# Mutating a nanobody against a sulfurtransferase

The target, a sulfurtransferase from Gammaproteobacteria: MEEDWSREIAERRARHRGIELQDGHWEVIRFLRQYYSAYGPVTHARELTRALESRFADRGGSRYLYRLFPHGPVVEGCHIAGLAPPAGSRNSSFGSVM

The starting binder, a 123-residue nanobody: QVQLQESGGGLVQPGGSLRLSCAASGDTDSIDIVGWYRQAPGHQRELVAVKFSGGGEIYTESVKGRFTISRDNARKMVYLQMNSLKPEDTAVYYCNAATLSTDPDDFKPKIYWGQGTQVTVSS

The site is mostly helical. The binder's CDR3 loop meets target W5, R7, R30, R33, Q34, S37 and A38. Binder I33, Y37 and V50 gather around target Y39, while CDR2 also reaches target F31, Y35, E47, A51 and S54. Numbering runs sequentially along each chain and follows no antibody scheme.

All structures and binding effects here are computed, not measured. Each variant is compared with the reference, the best design so far.

## K to L at position 108

True or false: this mutation strengthens predicted binding.

Result: False; it is essentially unchanged, and the reference stays. In CDR3, K108 only grazes target Q34, and leucine grazes Q34 and S37. Such marginal contact may explain why either a charged or a hydrophobic side chain serves.

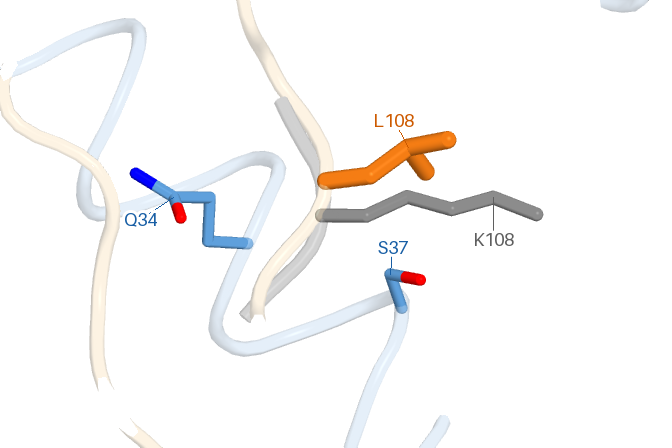
K to L at position 108 near target Q34 and S37, with the old side chain gray, the new one orange and target residues blue. Only one of the repeated predictions is pictured each time, with dashes for its possible hydrogen bonds; the discussion ignores those that don't recur across predictions.

## S to D at position 101

Good or bad for predicted binding: aspartate at this CDR3 position?

Result: Very bad, so serine stays. The S101 backbone hydrogen-bonds to target Q34, whereas the variant cannot be placed reliably on the target. A larger, charged side chain may disturb the loop shape that presents this backbone.

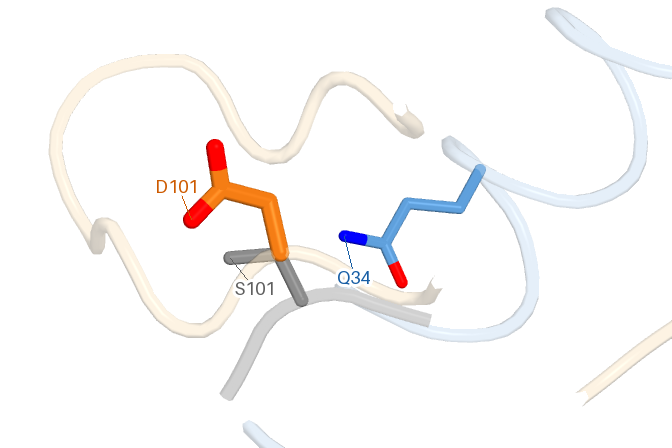
S to D at position 101, with target Q34.

## D to P at position 103

Is this mutation harmful or helpful to the modelled complex?

Result: Harmful, and it is dropped. D103 in CDR3 brushes target R30; with proline, the binding arrangement is uncertain. Proline restricts the backbone and removes its amide hydrogen, which may not suit this loop.

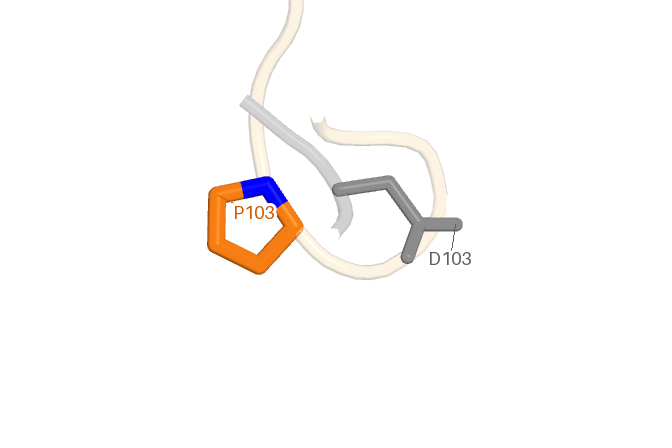
D to P at position 103, overlaid on the reference pose.

## L to I at position 100, S to N at 101, P to I at 104

Which direction does predicted binding move with these CDR3 mutations?

Result: Steeply downward, so none is kept. In the reference, L100 rests against target F31 and Q34, and the backbones of S101 and P104 hydrogen-bond to target Q34 and R7, respectively. The variant has no dependable placement. Altered branching and loss of a rigid proline could reshape the loop, but their effects cannot be separated.

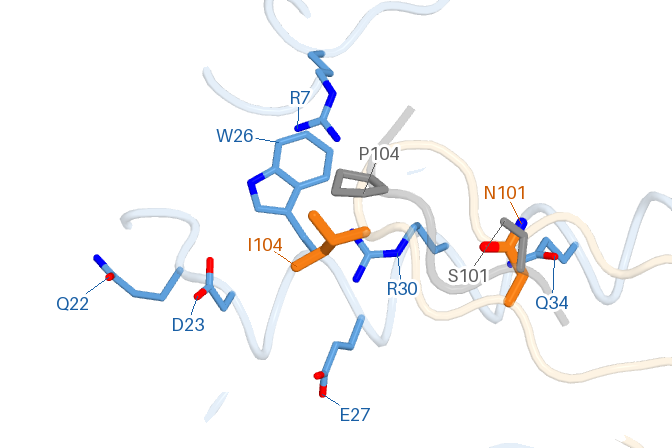
P to I at position 104 and S to N at 101, overlaid on the reference pose, with target residues including R7, R30 and Q34.

## G to H at position 56, L to H at 100, P to H at 109

After these mutations, does predicted binding go down, go up or stay level?

Result: It goes down, and the reference stands. G56 in CDR2 skims target S54, while L100 contacts target F31 and Q34, and P109 in CDR3 lies against target Q34, S37 and A38. The variant's contacts are unresolved. Polar histidine rings may be poor substitutes for nonpolar packing.

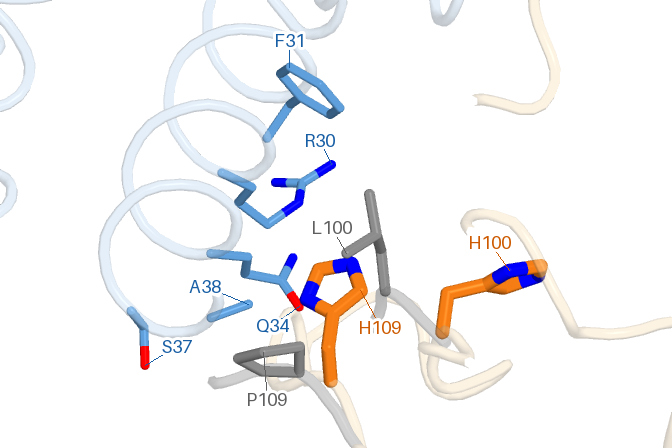
P to H at position 109 and L to H at 100, overlaid on the reference pose, with target R30, F31, Q34, S37 and A38.

## F to L at position 52, G to Y at 55, L to W at 100

Is predicted binding impaired, preserved or enhanced by this combination?

Result: Impaired, so it is discarded. In CDR2, F52 nestles against target F31, Y35 and A51, and G55 grazes target S54. No trustworthy pose emerges for the variant. Losing the ring at 52 or adding bulk at 55 or 100 could be responsible.

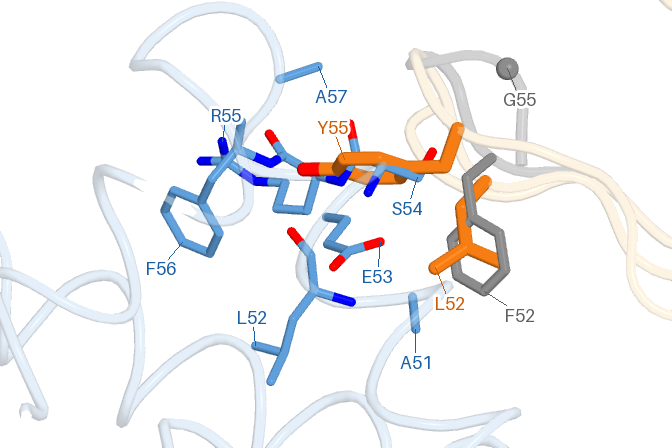
F to L at position 52 and G to Y at 55, overlaid on the reference pose, with target A51 through A57.

## E to T at position 57, K to L at 108, I to V at 111

True or false: these mutations strengthen predicted binding.

Result: True, and this variant becomes the reference. Position 57 in CDR2 gives up a faint contact with target R50. In CDR3, L108 brushes target Q34 and S37, and the smaller V111 sits against target A38 as isoleucine does. These contacts do not explain the gain. Leucine at 108 is neutral alone, which points to the other mutations or the combination.

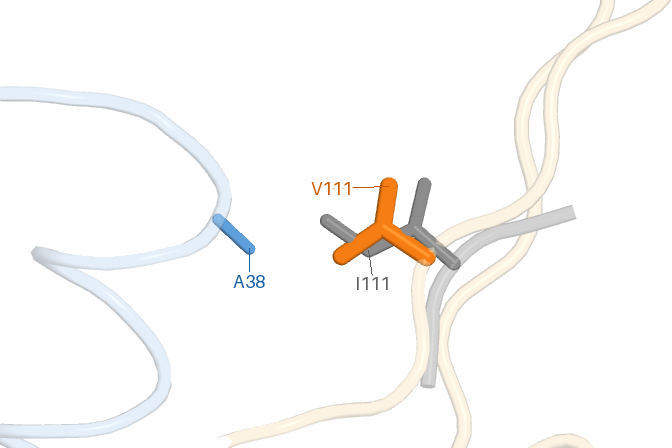
I to V at position 111, with target A38.

## S to D at position 101, on the new reference

Good or bad for predicted binding: aspartate in this background?

Result: Very bad again, and it is rejected. The reference still bonds to target Q34 through the S101 backbone, and the variant again lacks a reliable pose. The repeat suggests a local problem that the other mutations do not relieve.

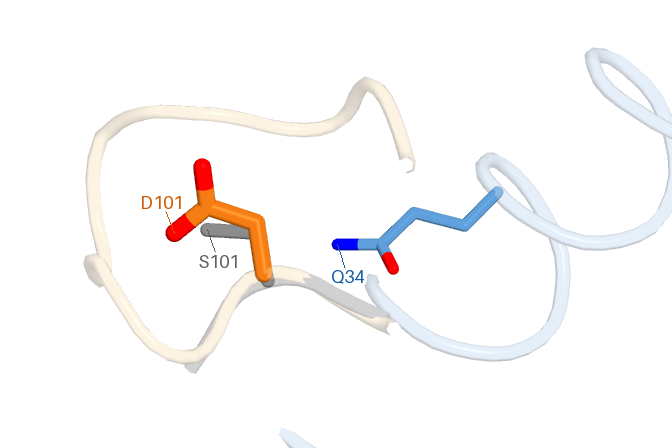
S to D at position 101, beside target Q34.

## S to T at position 101, D to E at 103, P to R at 109

Are these CDR3 mutations harmful or helpful to the modelled complex?

Result: Very harmful, so the reference holds. They alter the residue bonded to target Q34, one grazing target R30, and the proline against target Q34, S37 and A38. The new contacts cannot be trusted. Threonine's branch or arginine's length and charge might disrupt the fit, but neither is tested alone.

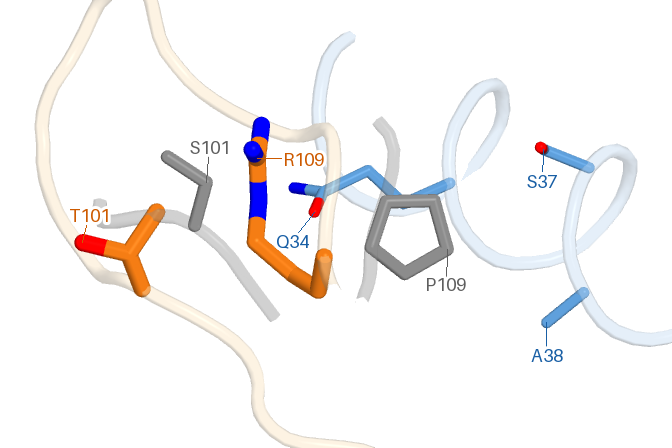
P to R at position 109 and S to T at 101, overlaid on the reference pose, with target Q34, S37 and A38.

## G to V at position 56, D to S at 106, K to D at 110

Which direction does predicted binding move with this set?

Result: Upward, and all three carry forward. Where G56 only skims target S54, valine packs against target R50 and A51. In CDR3, position 106 still grazes target R30 and Q34, and 110 still lacks a steady contact. Binder Y37 gains a hydrogen bond to the target's A38 backbone and binder I58 reaches target V42, while P109 leaves target A38. Valine's added nonpolar surface plausibly contributes, though it is not isolated.

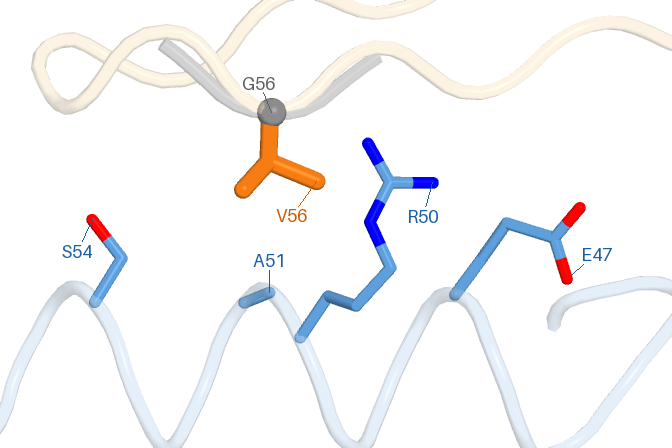
G to V at position 56, with the old binder overlaid on the new pose beside target E47, R50, A51 and S54.

## V to G at position 56, L to F at 100, L to K at 108

After these mutations, does predicted binding rise, fall or hold?

Result: It falls sharply, and none is kept. G56 trades packing against target R50 and A51 for a backbone hydrogen bond to target S54, and K108 grazes only target Q34. F100 adds target Y35 to F31 and Q34, but binder F52, I58 and N96 lose their packing with target F31, V42 and Y39, respectively. The new ring may crowd F52, though losing valine could also matter.

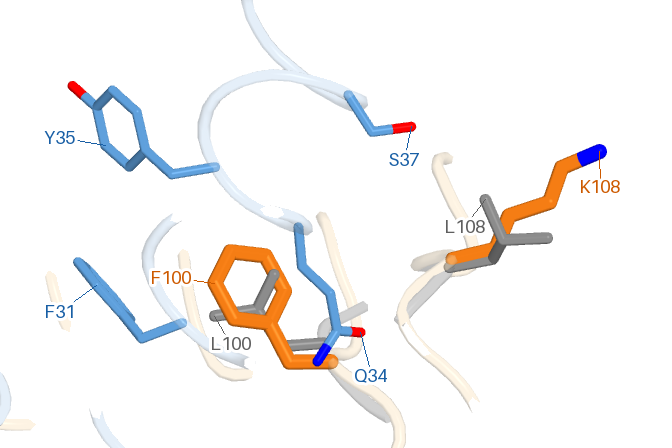
L to F at position 100 and L to K at 108, with target F31, Q34, Y35 and S37.

## V to T at position 34

Is predicted binding impaired, preserved or enhanced by this CDR1 mutation?

Result: Preserved, and the reference keeps valine. Both residues make only slight contact with target Y39, and their similar shapes probably make the exchange easy.

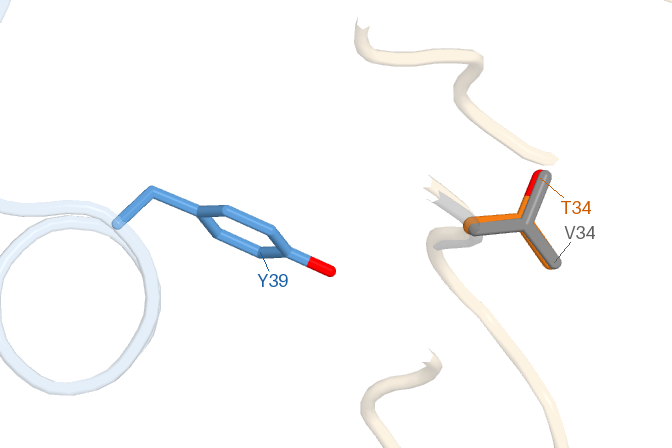
V to T at position 34, with target Y39.

## F to V at position 52

True or false: valine here strengthens predicted binding.

Result: False; it gets much weaker, so F52 stays. Its ring meets target F31, Y35 and A51, while the variant finds no convincing pose. Valine is probably too short to span this largely aromatic patch. The earlier setback involving leucine also fits a preference for the ring.

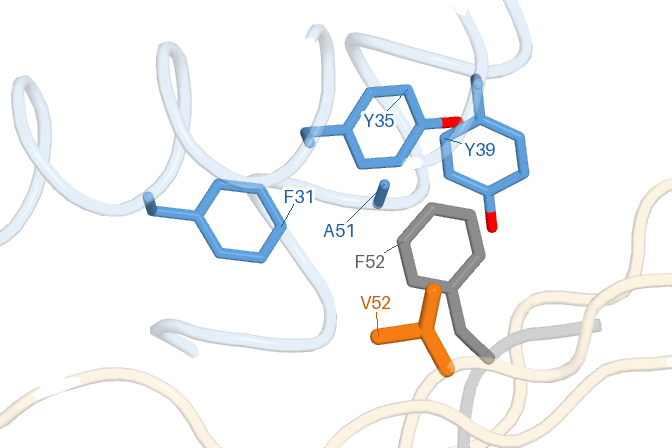
F to V at position 52, with target F31, Y35, Y39 and A51.

## G to R at position 54, L to D at 100, F to Y at 107

Good or bad for predicted binding: these three together?

Result: Very bad, and all are dropped. In the reference, binder G54 brushes target S54, L100 covers target F31 and Q34, and F107 in CDR3 sits among target W5, R7, W26, R30 and R33. The variant cannot be positioned with confidence. Burying a charge at 100 or a hydroxyl at 107 could be costly, as could bulk at 54.

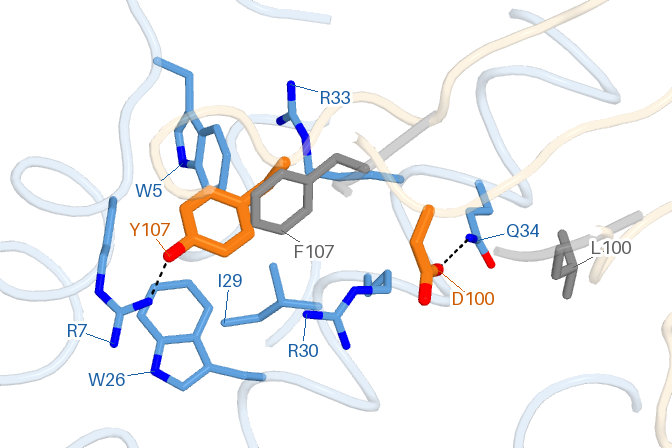
F to Y at position 107 and L to D at 100, with target residues including W5, W26, R30 and Q34.

## D to A at position 103

Is this mutation harmful or helpful to the modelled complex?

Result: Helpful, and alanine joins the reference. Like aspartate, it only grazes target R30, so local contacts do not explain the gain. Elsewhere, binder D32 gains a salt bridge to target R55 and F52 reaches target L48, while binder I58 leaves target V42 and D105 loses its salt bridge to target R7. Alanine may let the binder settle differently without the backbone restriction of proline.

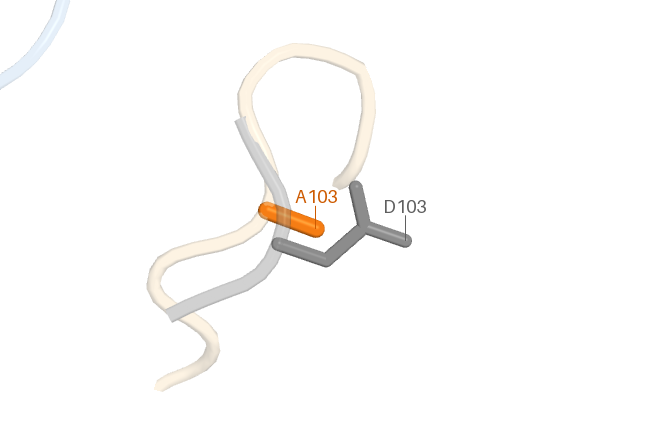
D to A at position 103, with no target residue near enough to show.

## T to I at position 99

Which direction does predicted binding move with this CDR3 mutation?

Result: Nowhere; it stays about flat, and threonine remains. Either residue merely skims target Q34, so the extra nonpolar surface seems to find little to cover.

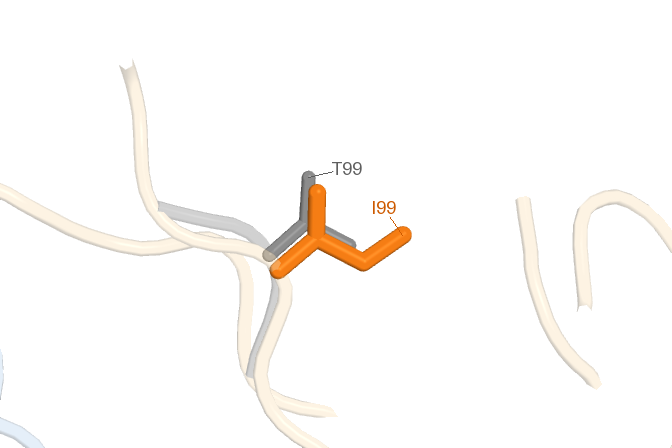
T to I at position 99, with no target residue near enough to show.

## What does this target want from a binder?

The best design overall is the variant that adds D to A at position 103: QVQLQESGGGLVQPGGSLRLSCAASGDTDSIDIVGWYRQAPGHQRELVAVKFSGGVTIYTESVKGRFTISRDNARKMVYLQMNSLKPEDTAVYYCNAATLSTAPDSFLPDVYWGQGTQVTVSS

It carries V56, T57, A103, S106, L108, D110 and V111. Its predicted binding is far better than the starting design's, and its interface is modelled with confidence.

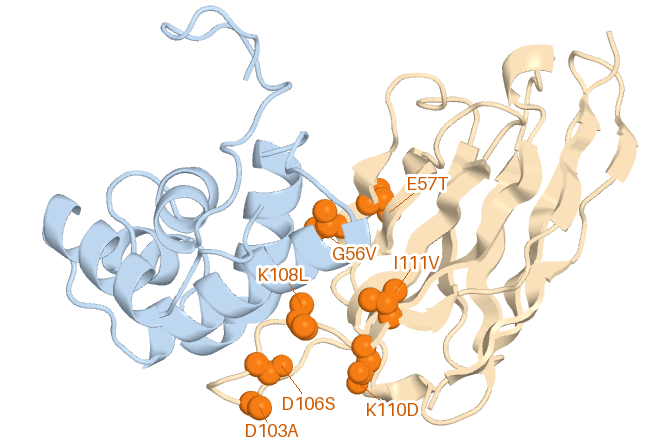
The final complex, with the target pale blue, the binder pale orange and the mutated side chains as orange spheres.

The predictions favor an aromatic ring at binder position 52, against target F31, Y35, L48 and A51. The best model also places medium-sized hydrophobic residues nearby: V56 on target E47, R50 and A51, I58 on target H44 and E47, and L100 on target F31 and Q34. Binder I33, Y37, V50, N96 and A98 enclose target Y39, and acidic D32 pairs with target R55.

In CDR3, the favored design keeps a small serine at 101 and a proline at 104, whose backbones bond to the target. It has aromatic F107 among the target's tryptophans and arginines, and compact P109 and V111 along the helix. Alanine is preferred to aspartate or proline at 103.

The predictions argue most directly against valine at 52, aspartate at 101 and proline at 103. Every variant replacing L100 or P109 also fares worse, though always with other mutations present. Making the marginal positions 99 or 108 more hydrophobic brings no computed gain on its own.